Client: The target is the glutathione S-transferase C-terminal domain-containing protein from a Verrucomicrobiota bacterium: MQSILWRFLESEVEGYGFKLNDIYWQELVPKSEWWAFMRHKERKFGRGCLGLWREQQPQLLEGLARSLLPFEEMLTGHAFLLGERPRFVDFDLHGMLGNFLYSGHYALPAAHCKLKDWHVRMGGVKPVRSQ

The starting nanobody is: QVQLVESGGGSVQAGGSLRLSCAASGYTYSIKIMGWFRQAPGKEREGVAALKKRTGRTYYADSVKGRFTVSLDNAKNTVYLQMNSLKPEDTALYYCAAGDYFGPGGSWVDAMDYWGQGTQVTVSA

Folding the sequences together gives this model.
């Protein structure tokens, strides 16, 4: 179960999230790295990709909201994604959403009320001790 | 550009240990994951281990679980692979790799945009 969710997070949720963050790259990337950042993204995703993602921002937001729907549904009757305690998937999704929210330009999808409550709960959970 | 420099390869007898190092330099902002791949002669390149920089989440091939440990020194942008209980089947050219997004398949093996030149690991019976 957790490995399937993990693949979905890394393919779908992260996929929409990084493009949405990259729209604000000039605020997030140090100026000294702007040329290398642009070259990297255009080599990987095509010339003009950052401009295209900016034009497609509403569709990317809708895609992210759709990709999060399974997690909203999983929280029906559960405090965390896989039950009554947080697991690795909870911490990874929380981290991905933290990156998405970091720029200050976005909020969690309004329709995902359980996910918003879960996000508040995760903010109160102690991190797993790093090794 | 990103430069990845591997070190620590060599020859060892079965049962032995080696520790590989890979230092990343240059443009590092978009590096979100670092890892290790290997390619034996006549075989396809395969993922060995990887680590996400922000969360510390690790990934391992089933064939190396319990024997290999990937770790990261964030201050040095250096990823390590501790290889214990080495077997002749681990003989390969080991590549350091780095990337920023896992790709459409959701597999950490598809996430890599930058590659080192490789370091040889040889395990004799």
């Amino acid at each position: 179960m957790q490995s399937i969710l993990w693949r979905f997070l890394e393919s779908e949720v992260e996929g929409y999230g990084f493009k949405l963050n990259d729209i604000y790259w000039q605020e997030l990337v140090p100026k000294s790295e702007w040329w290398a950042f642009m070259r990297h993204k255009e080599r990987k995703f095509g010339r003009g990709c950052l401009g295209l993602w900016r034009e497609q921002q509403p569709q990317l937001l809708e895609g992210l909201a759709r990709s999060l729907l399974p997690f909203e549904e999983m929280l029906t009757g559960h405090a965390f994604l896989l039950g009554e305690r947080p697991r690795f998937v909870d911490f990874d999704l929380h981290g991905m959403l933290g990156n998405f929210l970091y720029s200050g330009h976005y909020a969690l999808p309004a329709a995902h009320c359980k996910l918003k409550d879960w996000h508040v709960r995760m903010g109160g959970v102690k991190p797993v001790r790093s090794q | 550009q990103v430069q990845l420099v591997e070190s620590g390869g060599g020859s060892v007898q079965a049962g032995g240990s080696l520790r590989l190092s890979c230092a990343a330099s240059g443009y590092t902002y978009s590096i979100k994951i670092m890892g290790w791949f290997r390619q034996a002669p006549g075989k396809e390149r395969e993922g060995v281990a990887a680590l996400k920089k922000r969360t510390g989440r690790t990934y391992y091939a089933d064939s190396v679980k319990g024997r290999f440990t990937v770790s990261l020194d964030n201050a040095k942008n250096t990823v390590y692979l501790q290889m214990n209980s080495l077997k002749p089947e681990d003989t390969a050219l080991y590549y350091c790799a780095a990337g920023d997004y896992f790709g459409p398949g959701g597999s950490w093996v598809d996430a890599m945009d930058y590659w080192g030149q490789g370091t040889q690991v040889t395990v004799s019976a």

Consultant: All structures and binding outcomes here are computed predictions, not laboratory measurements.

Client: Numbering each chain sequentially, what does p.Asp113His do in the binder's CDR3?

Consultant: Predicted affinity decreases. Asp113 lies against target His40 and Lys44, forming a salt bridge with the lysine. The mutant cannot be placed reliably, but losing the negative charge is a plausible cause.

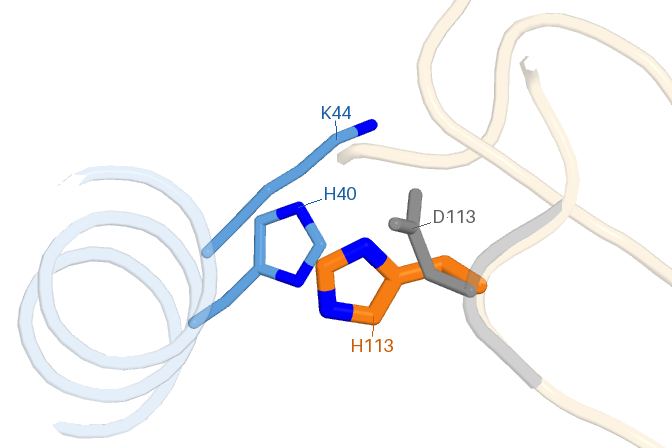
Replacement p.Asp113His overlaid on the earlier pose, with the old side chain gray, the new one orange, and target His40 and Lys44 blue. Only one of the repeated predictions is pictured each time, with dashes for its possible hydrogen bonds; the text counts only contacts that most of the models share.

Client: What about p.Tyr29Trp in CDR1?

Consultant: It lowers predicted affinity. Tyr29 nestles among target Leu28, Val29, Pro30 and Phe37 and hydrogen-bonds to the Leu28 backbone. Tryptophan is bulkier and lacks the hydroxyl, though its position is too uncertain to tell which matters.

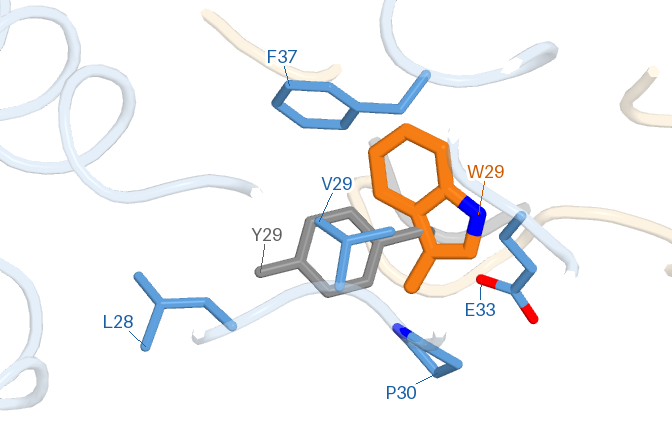
Replacement p.Tyr29Trp with target Leu28, Val29, Pro30, Glu33 and Phe37.

Client: And p.Asp100Tyr in CDR3?

Consultant: Predicted affinity falls. Asp100 pairs with target Lys41 and Lys44 and hydrogen-bonds to His40. No dependable pose emerges for the mutant; a large neutral ring probably suits this basic patch poorly.

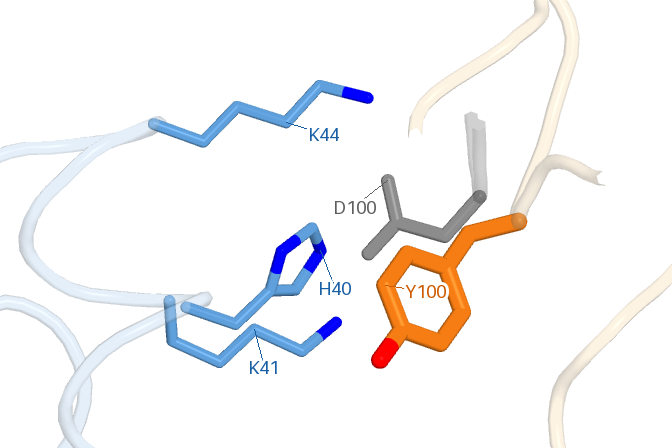
Replacement p.Asp100Tyr with target His40, Lys41 and Lys44.

Client: How does p.Tyr29Phe fare?

Consultant: The result is a decrease in predicted affinity. Phenylalanine keeps the ring but lacks the hydroxyl that bonds to target Leu28. That suggests the hydroxyl matters, although the mutant's contacts are unresolved.

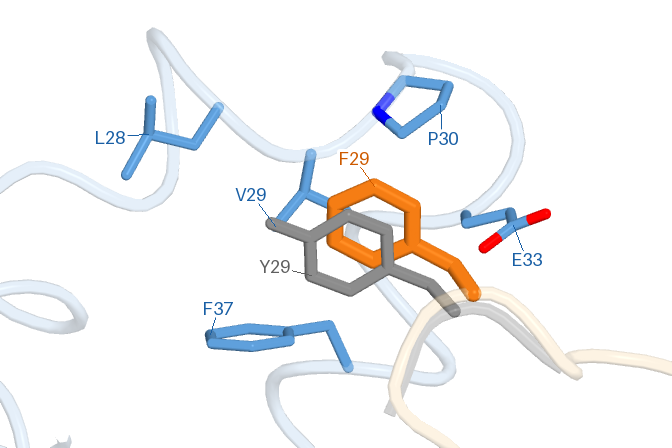
Replacement p.Tyr29Phe overlaid on the earlier pose, with target Leu28, Val29 and Phe37.

Client: What happens with p.Arg54Asn in CDR2?

Consultant: Predicted affinity increases, and this becomes the working design. Arginine touches and hydrogen-bonds to target Asn99; asparagine keeps the contact without the bond. Elsewhere, binder Thr55 meets target Asp92 and binder Arg57 gains a salt bridge to target Glu10, while binder Tyr59 stops packing against target Trp6. The shorter side chain may let the loop settle better.

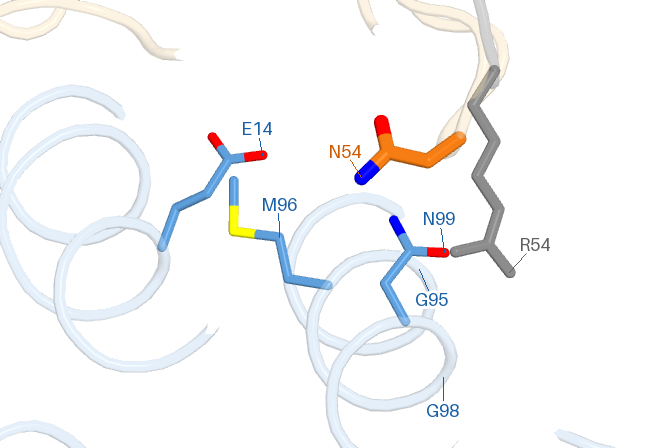
Replacement p.Arg54Asn with target Glu14, Gly95, Met96 and Asn99.

Client: On that background, what does p.Lys32Tyr do in CDR1?

Consultant: Predicted affinity increases greatly. Lys32 has no stable partner, whereas tyrosine rests against target Glu14, Phe18 and Asn99, probably covering unused helical surface with its ring.

Binder Tyr29 also gains a hydrogen bond to target Asp22, and the binder's Gln1 backbone one to target Glu33. Binder Tyr27 trades target His40 for Val29, and binder Arg57 and Tyr59 lose their bonds to target Glu10. The working design now carries p.Lys32Tyr/p.Arg54Asn.

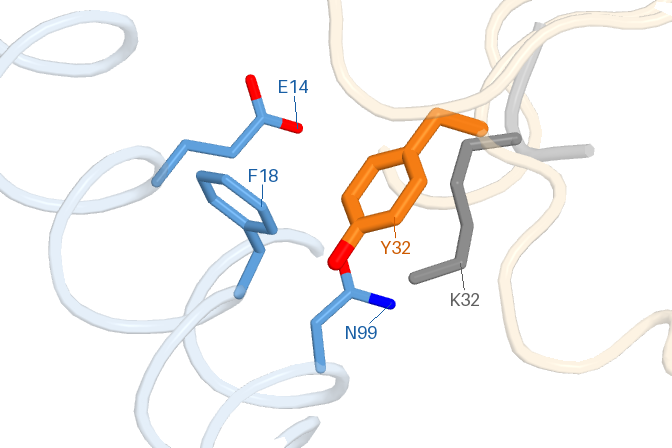
Replacement p.Lys32Tyr with target Glu14, Phe18 and Asn99.

Client: What of p.Asp113Gly?

Consultant: A large decrease in predicted affinity follows. Glycine gives up the contact with target His40 and the salt bridge to Lys44. Binder Asp100 also loses packing against His40, as does binder Tyr27 against target Ala36. Together with the histidine mutant, this points to a need for the acid.

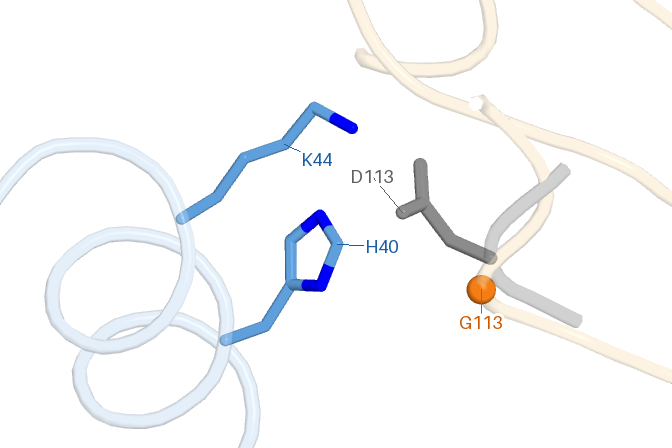
Replacement p.Asp113Gly with target His40 and Lys44.

Client: And p.Tyr32Arg?

Consultant: Predicted affinity drops sharply, and the mutant's placement is unclear. Arginine is long and positive like the original lysine, so the target surface around Phe18 appears to prefer an aromatic ring, despite the acidic Glu14 nearby.

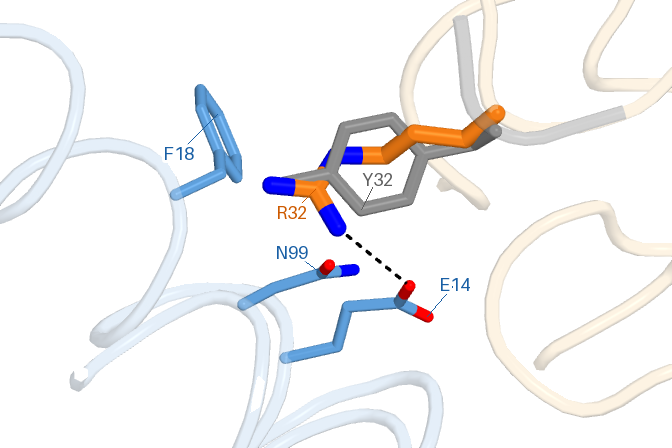
Replacement p.Tyr32Arg with target Glu14, Phe18 and Asn99.

Client: How about p.Arg57Tyr in CDR2?

Consultant: It greatly decreases predicted affinity. In the working design, Arg57 leans on target Trp6, a kind of pairing that can bring cation–aromatic attraction. Tyrosine lacks the charge, but without a trustworthy pose that explanation stays tentative.

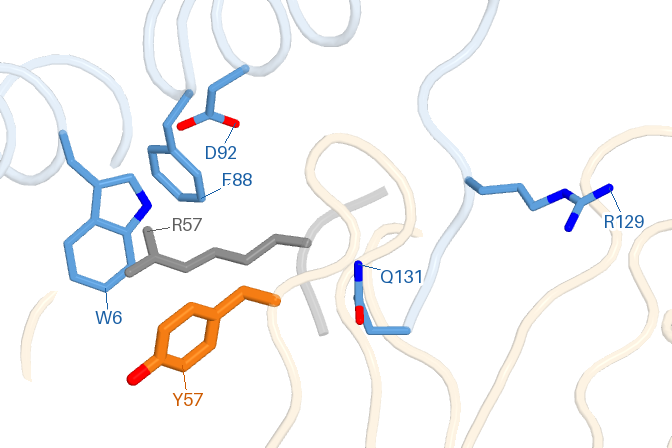
Replacement p.Arg57Tyr with target Trp6, Phe88, Asp92 and Arg129.

Client: What does p.Tyr29Pro give?

Consultant: Much lower predicted affinity. Tyr29 now touches target Asn21, Leu28, Val29, Phe37 and Tyr102, besides bonding to Asp22. The mutant's arrangement is uncertain, but proline offers neither that reach nor a hydroxyl, and it may distort CDR1.

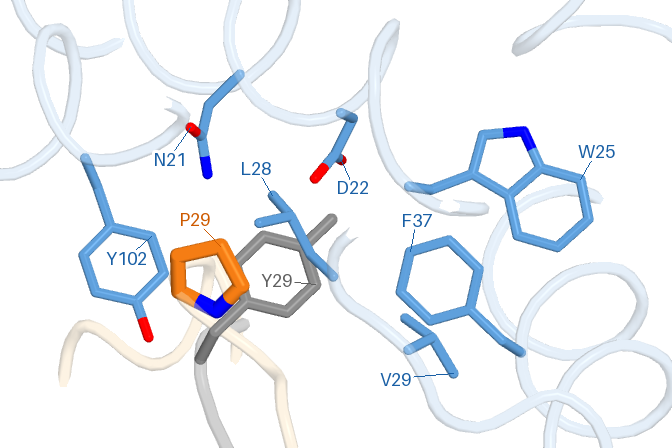
Replacement p.Tyr29Pro with target Asn21, Asp22, Leu28, Phe37 and Tyr102.

Client: And p.Pro104Ser in CDR3?

Consultant: Predicted affinity decreases. Proline sits against target Arg7, Glu10 and Ser11, while serine finds no lasting contact. Binder Tyr59 regains its bond to target Glu10, but binder Asp100 loses packing against target His40. Proline likely supplies both a snug surface and loop rigidity.

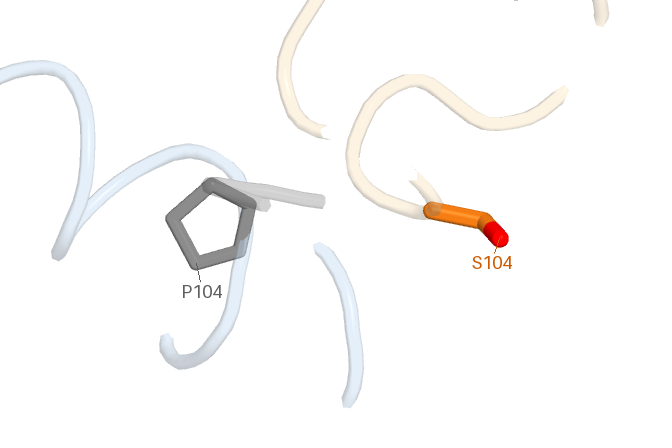
Replacement p.Pro104Ser, with the old binder overlaid on the new pose and no target residue near enough to draw.

Client: What happens with p.Tyr101Lys in the same loop?

Consultant: Predicted affinity decreases steeply. Tyr101 lies across target Glu14, Gly15, Phe18 and Phe45 and hydrogen-bonds to the Glu10 backbone. Lysine cannot be located with confidence; a flexible, charged chain is presumably a poor substitute beside those phenylalanines.

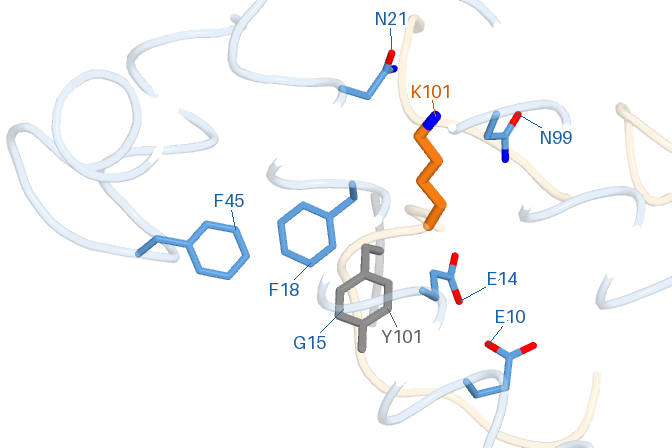
Replacement p.Tyr101Lys with target Glu10, Glu14, Gly15, Phe18 and Phe45.

Client: And the opposite charge, p.Tyr101Asp?

Consultant: That also brings a large decrease in predicted affinity, with no reliable geometry. Since both charges fare badly, the likelier cause is the loss of tyrosine's packing and hydrogen bond.

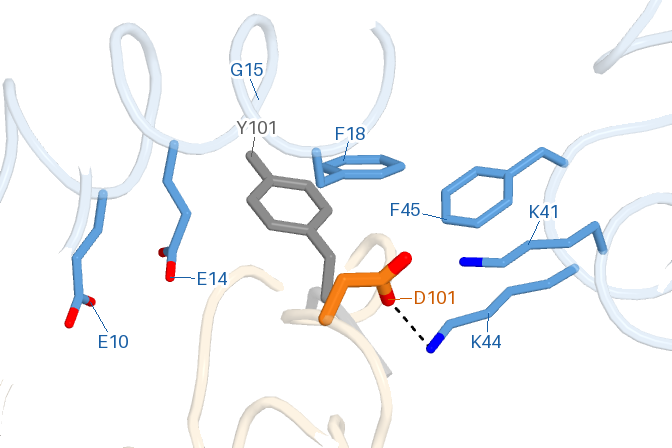
Replacement p.Tyr101Asp with target Glu14, Phe18, Lys41, Lys44 and Phe45.

Client: What does p.Tyr59Phe do in CDR2?

Consultant: Predicted affinity is essentially unchanged, and the working design keeps tyrosine. By now Tyr59 only grazes target Trp6 and Glu10, and phenylalanine makes no persistent contact, so the hydroxyl seems to contribute little.

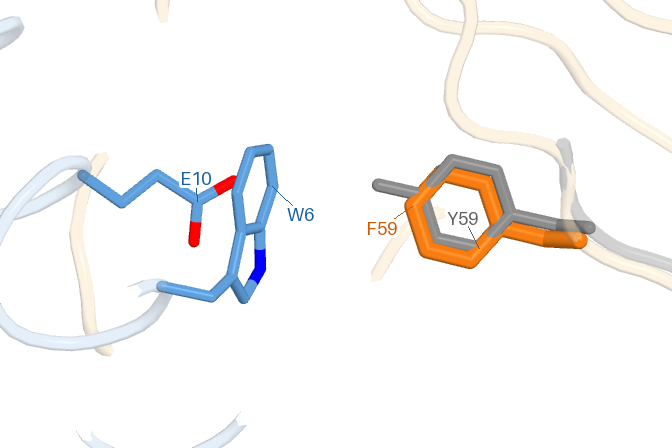
Replacement p.Tyr59Phe with target Trp6 and Glu10.

Client: How does p.Arg57Ile fare?

Consultant: Predicted affinity falls a long way. The side chain leaves target Trp6 for Phe88 and Asp92. Binder Lys52 switches its salt bridge from target Glu14 to Asp92, binder Asn54 loses packing against target Asn99, and binder Thr55 exchanges target Met96 for Phe91. Even a regained bridge from binder Asp100 to target Lys44 does not compensate. Arginine may help hold CDR2 in position.

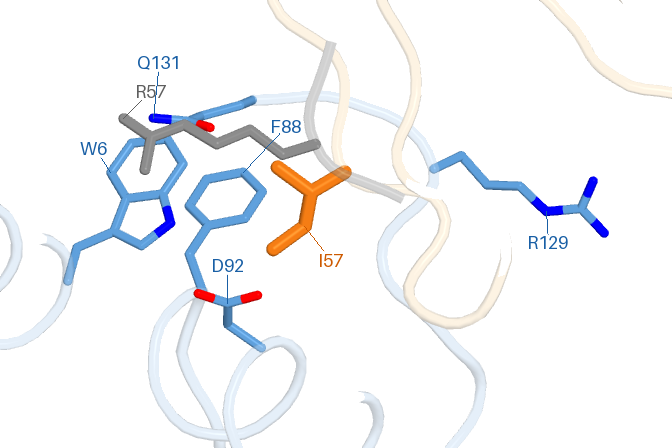
Replacement p.Arg57Ile with target Trp6, Phe88, Asp92 and Arg129.

Client: What about p.Gly103Val in CDR3?

Consultant: It decreases predicted affinity greatly. Glycine merely brushes target Glu10, and valine has no consistent partner. Binder Asp100 gains a bridge to target Lys44 and loses contact with Phe45. These contacts do not explain so large an effect; perhaps the loop needs a backbone shape that glycine adopts easily.

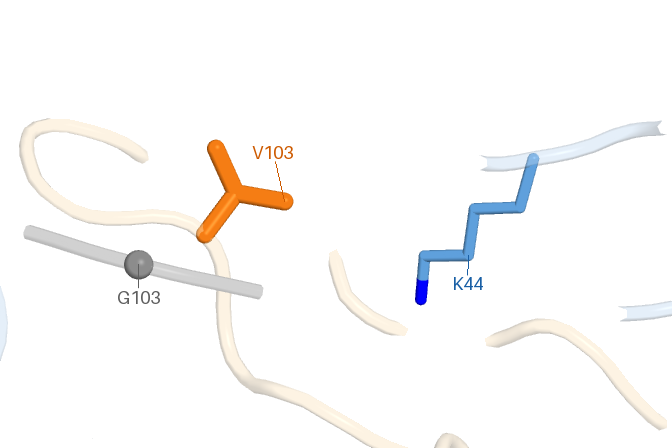
Replacement p.Gly103Val with target Lys44.

Client: And p.Lys52Arg in CDR2?

Consultant: Predicted affinity holds about level, so lysine stays. Arginine keeps the salt bridge to target Glu14 and adds one to Glu10, which binder Thr55 and Arg57 also engage. Binder Asn54 shifts from target Gly95 to Met96, while binder Thr55 loses Met96 and binder Tyr27 loses packing against target Ala36. Gains and losses may cancel, and extra salt bridges often add little because charges must shed water to pair.

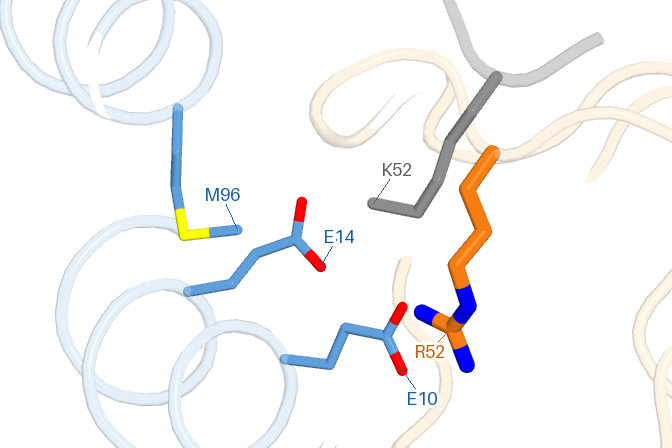
Replacement p.Lys52Arg with target Glu10, Glu14 and Met96.

Client: Which design is best overall?

Consultant: It is p.Lys32Tyr/p.Arg54Asn, with far higher predicted affinity than the start and a confidently modelled interface: QVQLVESGGGSVQAGGSLRLSCAASGYTYSIYIMGWFRQAPGKEREGVAALKKNTGRTYYADSVKGRFTVSLDNAKNTVYLQMNSLKPEDTALYYCAAGDYFGPGGSWVDAMDYWGQGTQVTVSA

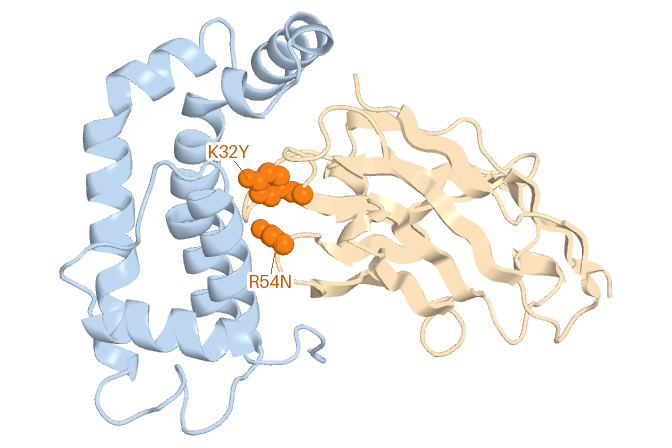
The whole complex, with the target pale blue, the binder pale orange and the p.Lys32Tyr/p.Arg54Asn side chains as orange spheres.

Client: What does this target want from a binder?

Consultant: The predictions favor tyrosines at binder positions 32 and 101 against the target helix bearing Glu14 and Phe18, and another at 29, hydroxyl included, near target Asp22, Leu28 and Phe37. They favor aspartates at 100 and 113, facing target His40, Lys41 and Lys44. In CDR2, they prefer a compact, polar asparagine at 54 by target Asn99 and arginine at 57 by target Trp6. Lysine or arginine serves at 52, and tyrosine or phenylalanine at 59.

They argue against charges at 32 or 101, removing either aspartate, swapping Arg57 for tyrosine or isoleucine, and disturbing the binder's Gly103 and Pro104, which probably shape CDR3.